# Nanobody edits against an IucA/IucC-like domain

The target is an aerobactin siderophore biosynthesis IucA/IucC-like C-terminal domain-containing protein from Bacillaceae.

Target sequence: MKRVFEQIQNDHRIFVGSEYKDRSHYKVDELIKNKKMMKELLDIQKGRLDAPNLAITGLLFGKMYSVLTMGLFETMINHGIVIDASPENISIEMREKNVMNYMIDDSAVHKIADLSEDKIKEYVHTFITQHLQPLFQTVAQVSKCKTTHMRSIVSHNLHQRKYAIMKDQEDEWTETVFRWFTTHELFEENHRNPLHFKFRFYQAANGKETYVRRHCCMKYMLHDADKSKCCPTCPLIPDEERDDRIK

Starting nanobody, numbered sequentially along the chain: QVQLVESGGGLVQAGGSLRLSCAASGSISKMLQMGWYRQAPGKQRELVAVIYRGGVTEYADSVEGRSTISSDNAKNTVYLQLSSLKPEDTAVYYCNAGKITFRRGLTVLEYWGQGTQVTVSS

Predicted starting complex, target first:
């Protein structure tokens, strides 16, 4: 597993091992429960980003936090590993701007081959309902950004990655994991997955394809609100301009 | 049903090299992992090398630095290059693959080849 752990560290900023404990600044379960601690984290990020306000900072936190979600998703797909991402198992090291490293103990890492399907589904459900959703709620309460915007950005990133993996091949495993993260499949009747969204699929003039975001990530606000800095998936730009930016 | 067929085994002098091949009857791009195990007479089967679906490789300590596992998805074949061979590398080498199936819930099916003999003379 040593080289797999090196790969997920390099690709997803997920650091597996007890040697990383002393580097962490925050435990996720504490951030969820302590609005003052979350405020301190966001104030640091606001300063490091030179962001215009805390609401923009909160939304950009949600966008950057999608790195963890993508890491959990891709680690299952590419390495046959599921991580118990309960909020007590993950700590955060703050880096430049709003970059975060995610520290976990190797005891939270499980081979899919060693688990029942129900246990694997439980780990995914626990991450969504006990880690991501409560954390985003605390960010929203402190920063005044909306959880819907943060959640849609995470869901969009999952849609984009699934498309990239599957565009040239059928892949039942990728499709199954994607459904667990983004549909109501793991949820009881009358409960909704907070990552369940529909996105417009766009085919550019050059033949390249993308999902358009439902909500702007607001990164252009770090560049004096210059809309020429919007990404090609941004809902704020017209499709003619989108065609020029999709590569 | 996936079949795995190993080839490339044989007799080789110590210090020599071999390339083992494992041809799969189906797509290897959908496997979670493929790998090589070996078993010497009277010994337990041991992992030699594994390649994960994402391209990451792992090696047993005994072959680290003198072995390379690779895959060719177009040919549905996994390779094990062994160099600096030692008499203790003498074993039957087995190809292995793990595939997720959904027939009766999620399970990981393992497939094994019949093995290919590698004999390293001193």
């Amino acid at each position: 597993m040593k080289r797999v752990f090196e790969q997920i560290q390099n690709d997803h900023r997920i650091f597996v091992g007890s040697e990383y404990k002393d580097r962490s600044h925050y435990k996720v379960d504490e951030l969820i429960k302590n609005k003052k601690m979350m405020k301190e984290l966001l104030d640091i990020q606001k300063g490091r980003l030179d962001a215009p306000n805390l609401a923009i900072t909160g939304l950009l936190f949600g966008k950057m936090y999608s790195v963890l979600t993508m890491g959990l998703f891709e680690t299952m797909i590419n390495h046959g590993i599921v991580i118990d991402a309960s909020p007590e198992n993950i700590s955060i090291e703050m880096r430049e701007k709003n970059v975060m490293n995610y520290m976990i103990d190797d005891s939270a890492v499980h081979k899919i081959a060693d688990l029942s399907e129900d246990k694997i589904k439980e780990y995914v459900h626990t991450f969504i309902t006990q880690h991501l959703q409560p954390l985003f709620q605390t960010v929203a309460q402190v920063s005044k950004c909306k959880t819907t915007h943060m959640r849609s950005i995470v869901s969009h990133n999952l849609h984009q990655r699934k498309y990239a993996i599957m565009k040239d091949q059928e892949d039942e495993w990728t499709e199954t994991v994607f459904r667990w993260f983004t549909t109501h499949e793991l949820f009881e009747e009358n409960h909704r997955n907070p990552l369940h969204f529909k996105f417009r699929f766009y085919q550019a003039a050059n033949g390249k394809e993308t999902y358009v975001r439902r909500h702007c990530c607001m990164k252009y606000m770090l560049h004096d609100a210059d809309k020429s800095k919007c990404c090609p998936t941004c809902p704020l730009i017209p499709d003619e301009e989108r065609d020029d930016r999709i590569k | 049903q996936v079949q795995l067929v190993e080839s490339g085994g044989g007799l080789v002098q110590a210090g020599g090299s071999l390339r083992l091949s494992c041809a799969a009857s189906g797509s290897i791009s959908k496997m979670l992992q493929m790998g090589w195990y070996r078993q010497a007479p009277g010994k337990q089967r041991e992992l030699v090398a594994v390649i994960y679906r994402g391209g990451v490789t792992e090696y047993a300590d005994s072959v680290e630095g003198r072995s390379t596992i690779s895959s060719d998805n177009a040919k549905n074949t996994v390779y094990l290059q062994l160099s600096s061979l030692k008499p203790e590398d003498t074993a039957v080498y087995y190809c292995n693959a793990g595939k997720i199936t959904f027939r009766r819930g999620l399970t990981v099916l393992e497939y094994w080849g019949q093995g290919t003999q590698v004999t390293v003379s001193s």

All structures and binding outcomes are computed, and none has been tested experimentally.

## Round 1: valine in place of Leu106

The binder's Leu106, in CDR3, lies against target Glu117, Trp173 and Trp180, and its backbone hydrogen-bonds to Glu117. Valine here appears highly beneficial to predicted binding, and this design becomes the parent.

Val106 keeps those contacts, and binder Arg53 now also reaches target Trp173. The shorter, β-branched side chain may sit more comfortably against the tryptophans.

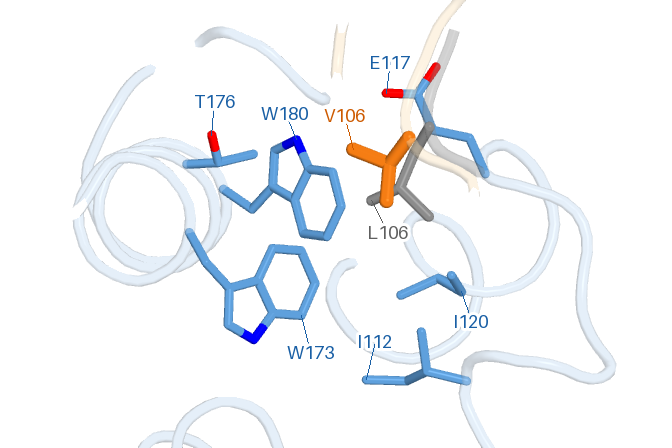
Valine (orange) in place of Leu106 (gray), with target residues in blue, including Glu117, Trp173 and Trp180. The close-ups each come from a single predicted structure, whose polar contacts are dashed; some don't hold up in repeat predictions, and the text doesn't count them.

## Round 2: lysine in place of Arg53

In CDR2, Arg53 forms a salt bridge with target Asp171, touches Asn78 and Trp173, and shares a backbone hydrogen bond with Asn78. The prediction for lysine is that binding is sharply down, so the parent stays.

Only the salt bridge survives. Lysine preserves the charge but may not replace the packing of arginine's broad guanidinium group.

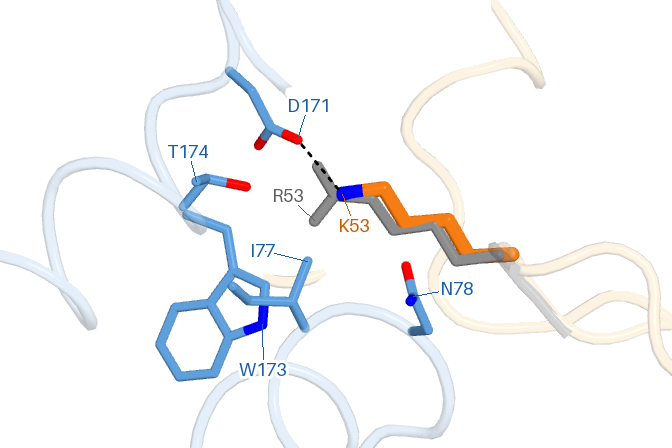
Lysine in place of Arg53, with target Asn78, Asp171 and Trp173.

## Round 3: phenylalanine in place of Met31, lysine in place of Arg53

Met31, in CDR1, has no stable contact with the target, while Arg53 engages target Asn78, Asp171 and Trp173. The pair is expected to weaken the complex greatly and is dropped.

Phe31 makes no lasting contact either. Lys53 keeps the salt bridge and touches Asn78, but loses the backbone bond and Trp173. The lysine alone could account for the decline.

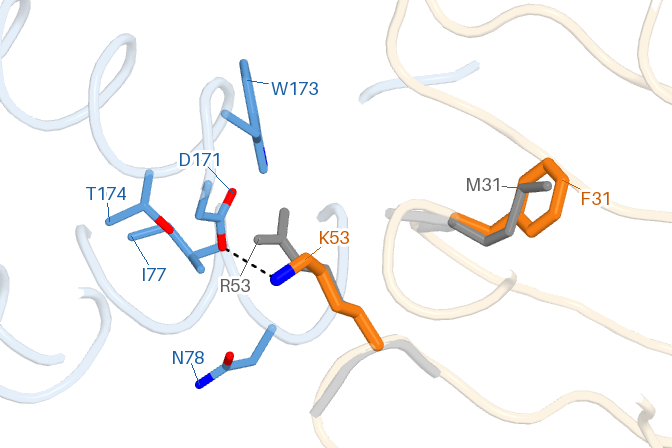
Lysine in place of Arg53 and phenylalanine in place of Met31, with target Asn78, Asp171 and Trp173.

## Round 4: lysine in place of Arg53, threonine in place of Val56, valine in place of Ile100

Arg53 is again replaced, along with Val56 in CDR2, which meets target Arg3, Val4, Gln7 and His79, and Ile100 in CDR3, which rests on Trp173. When these edits enter the parent, predicted binding declines, and they are set aside.

Thr56 and Val100 keep their predecessors' partners. Lys53 trades Trp173 for Ile77 and retains its other contacts. These small shifts do not single out a cause.

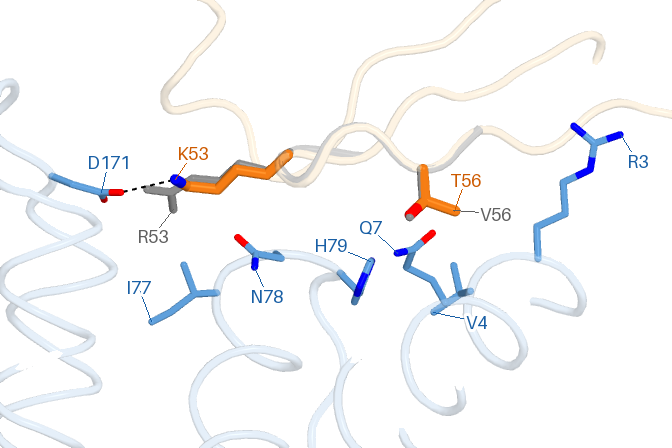
Lysine in place of Arg53 and threonine in place of Val56, with target Arg3, Val4, Asn78, His79 and Asp171.

## Round 5: asparagine in place of Val106

Val106 contacts target Glu117, Trp173 and Trp180. After the edit, the nanobody is predicted to bind more loosely, so valine stays.

Asn106 has no persistent partner. Instead, binder Thr107 touches target Ile112 and hydrogen-bonds to the backbone of Leu115 and Glu117. A polar amide probably suits the aromatic patch poorly, letting the loop shift.

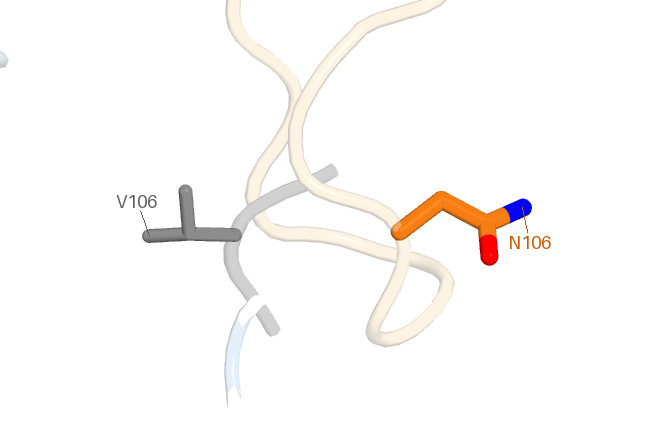
Asparagine in place of Val106, with the parent laid onto the new pose and no target residues drawn.

## Round 6: tyrosine in place of Lys99, leucine in place of Val106

Lys99, in CDR3, makes no regular target contact, whereas Val106 touches target Glu117 and both tryptophans. With these edits, predicted affinity decreases, and the parent is retained.

Tyr99 finds no partner, and Leu106 loses Trp180. A poorer leucine fit would agree with round 1, although tyrosine's share is unknown.

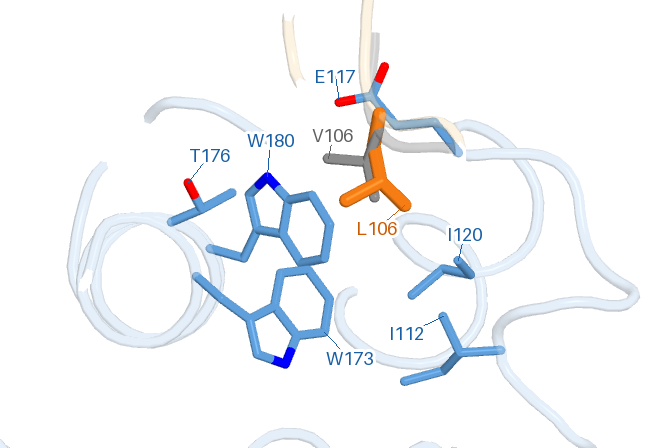
Leucine in place of Val106, with target Glu117, Trp173 and Trp180.

## Round 7: lysine in place of Arg53, threonine in place of Val56, leucine in place of Gly98

Arg53 and Val56 hold the target contacts described above, and Gly98, in CDR3, has no stable ones. This combination appears beneficial to modelled binding and becomes the parent.

Lys53 touches target Ile77 and keeps the Asp171 salt bridge, Thr56 loses Gln7, and Leu98 just grazes Ala113. The contacts do not explain the gain. Leu98 may steady the loop, but the comparison with round 4 also differs at position 100, so no edit is isolated.

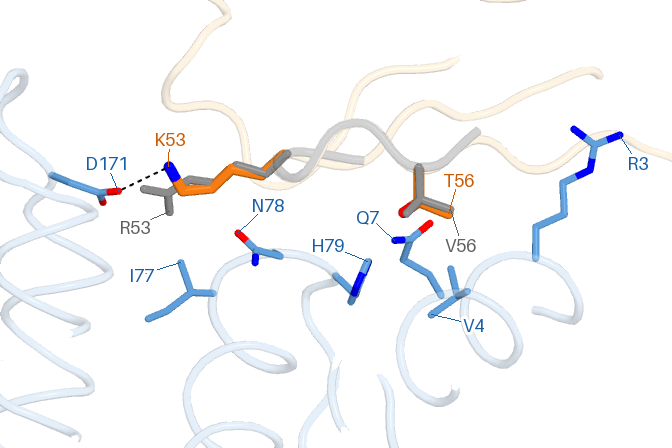
Threonine in place of Val56 and lysine in place of Arg53, with target Arg3, Val4, Ile77, His79 and Asp171.

## Round 8: tyrosine in place of Glu58

Glu58, in CDR2, hydrogen-bonds to the target backbone from Met1 through Val4 and lies against Met1, Arg3 and Val4. The predicted call for tyrosine is that binding is far down, and glutamate stays.

The variant has no reliable pose. The carboxylate probably caps the start of the target's first helix, accepting hydrogen bonds from exposed amides in a way that a neutral, bulky ring cannot.

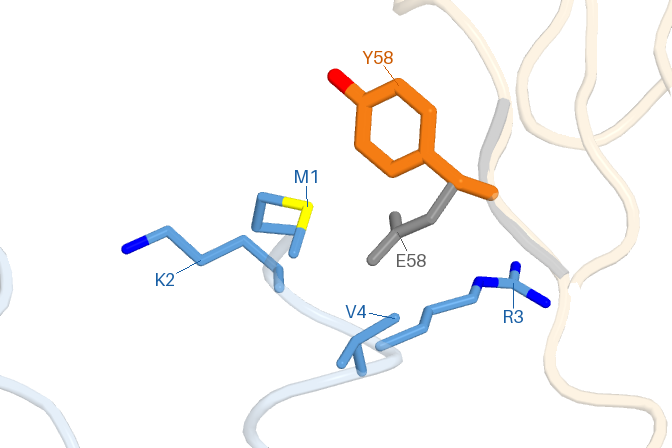
Tyrosine in place of Glu58, with the variant laid onto the parent's pose beside target Met1, Lys2, Arg3 and Val4.

## Round 9: leucine in place of Val106

In this parent, Val106 still contacts target Glu117, Trp173 and Trp180. Leucine is expected to weaken the complex substantially and is not kept.

It reaches the same partners, and binder Lys53 gains target Asn78, so lost contacts are not the explanation. As in round 1, side-chain shape or backbone preference may matter more.

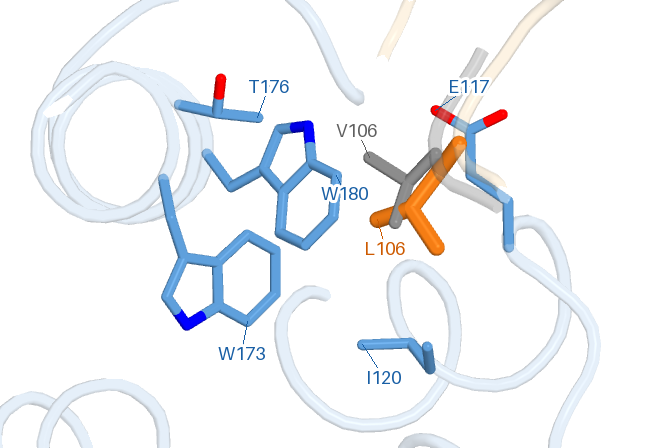
Leucine in place of Val106, with target Glu117, Ile120, Trp173 and Trp180.

## Round 10: arginine in place of Leu32, asparagine in place of Thr57

Leu32, in CDR1, rests against target Gly80, and Thr57, in CDR2, only brushes Arg3. When both edits are introduced, predicted binding declines steeply, and neither is carried forward.

The model cannot place this variant with confidence. A long, charged arginine may be hard to accommodate near Gly80, but asparagine could also contribute.

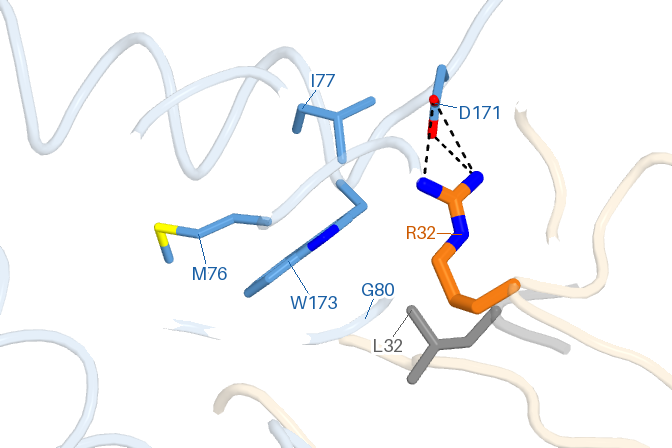
Arginine in place of Leu32, with target Met76, Ile77, Gly80 and Trp173.

## Round 11: phenylalanine in place of Leu32, serine in place of Tyr59, leucine in place of Val106

Leu32 meets target Gly80, Tyr59 in CDR2 lies against Arg3, and Val106 contacts Glu117 and the tryptophans. After these edits, the nanobody is expected to bind much more loosely, so the parent stands.

No dependable pose emerges. Leu106 is already unfavorable alone, which leaves the effects of Phe32 and Ser59 unresolved.

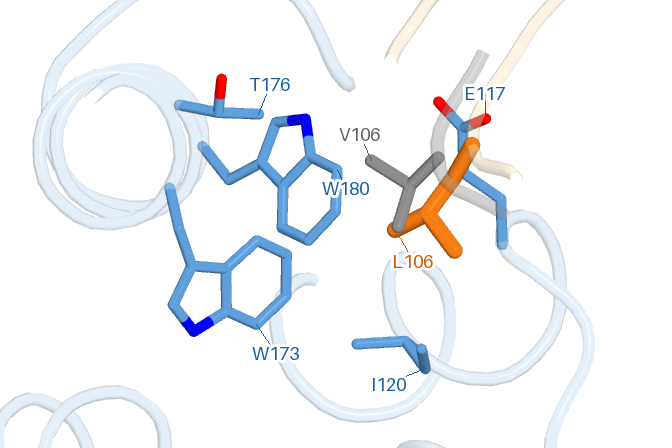
Leucine in place of Val106, with target Glu117, Thr176, Trp173 and Trp180.

## Round 12: leucine in place of Thr57, serine in place of Thr101

Thr57 lightly touches target Arg3, and Thr101, in CDR3, has no lasting partner. With this pair, affinity is predicted to increase, and the design becomes the parent.

Leu57 remains marginal and Ser101 makes no stable contact. Binder Glu58 stops packing against target Val4, and binder Tyr59 leaves Arg3. The contacts offer no explanation, so the benefit may be indirect.

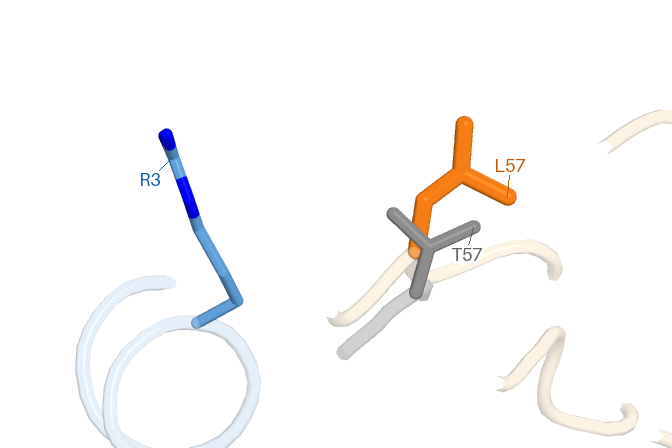
Leucine in place of Thr57, with target Arg3.

## Round 13: tyrosine in place of Phe102, leucine in place of Val108

In CDR3, Phe102 lies against target Glu172 and Trp173, and Val108 against Ile112 and Ala113. The pair appears strongly detrimental to predicted binding and is discarded.

Tyr102 exchanges packing on Trp173 for a hydrogen bond to its backbone, and Leu108 loses Ala113. Binder Leu32 and Lys53 lose target Gly80 and Ile77, while binder Glu58 gains a salt bridge to target Lys111. The larger side chains may displace the nanobody, with the new polar bonds failing to compensate.

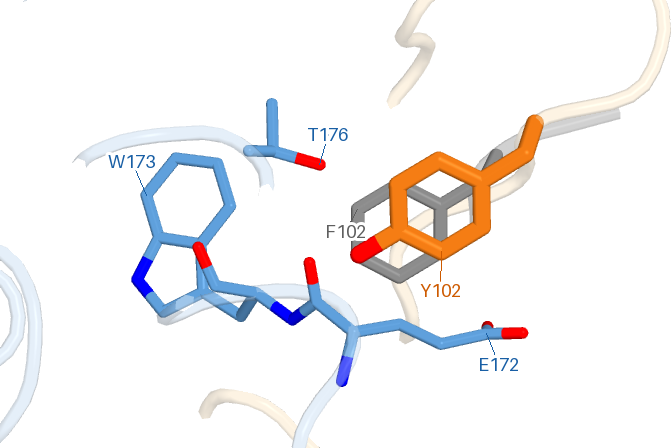
Tyrosine in place of Phe102, with target Glu172, Trp173 and Thr176.

## Round 14: leucine in place of Gly54, serine in place of Thr56, methionine in place of Phe102

Gly54, in CDR2, shares a backbone hydrogen bond with target Asn78. Thr56 touches target Arg3, Val4 and His79, and Phe102 meets Glu172 and Trp173. The prediction for these edits is that binding is down, so the parent remains.

Leu54 gains packing against target Ile77, Asn78 and Ile165, and Met102 adds Thr176. Ser56 trades its packing for hydrogen bonds to Gln7 and Asn78. Binder Glu58, however, loses target Met1 and its bonds to the Lys2 and Arg3 backbone. A shift of CDR2 may cost more at the helix end than it gains elsewhere.

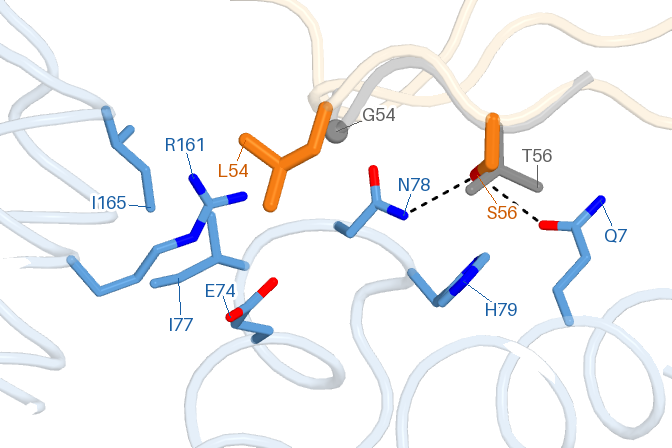
Serine in place of Thr56 and leucine in place of Gly54, with the parent laid onto the new pose beside target Gln7, Ile77, Asn78 and Ile165.

## The resulting design

The best design comes from round 12 and carries Lys53, Thr56, Leu57, Leu98, Ser101 and Val106. It has a confidently modelled interface and is predicted to bind far better than the starting nanobody.

Final sequence: QVQLVESGGGLVQAGGSLRLSCAASGSISKMLQMGWYRQAPGKQRELVAVIYKGGTLEYADSVEGRSTISSDNAKNTVYLQLSSLKPEDTAVYYCNALKISFRRGVTVLEYWGQGTQVTVSS

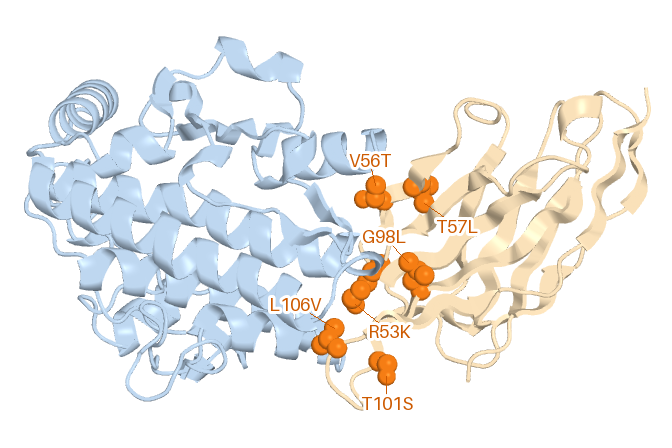
The final complex, with the target pale blue, the binder pale orange and side chains that differ from the start as orange spheres.

## What the target wants

The predictions favor a compact hydrophobic residue at binder position 106, against target Trp173 and Trp180, with valine ahead of leucine and asparagine. Binder Ile100 and Phe102 also cover Trp173, and Val108 meets target Ile112 and Ala113. Enlarging positions 102 and 108 together is disfavored.

At the target's N-terminus, the predictions favor glutamate over tyrosine at binder position 58, bonded to the backbone. Binder Asp61 and Glu64 pair with target Lys2 and Arg3, while binder Tyr52 and Thr56 pack against Val4 and His79.

Binder position 53 supplies a positive charge for target Asp171, although lysine fares well only alongside Thr56 and Leu98. Binder Gly54 and Leu32 sit closely against target Asn78 and Gly80. Every variant enlarging either fares worse, though each includes other edits. Overall, the predictions favor preserving these close fits over adding bulk or polar bonds that disturb them.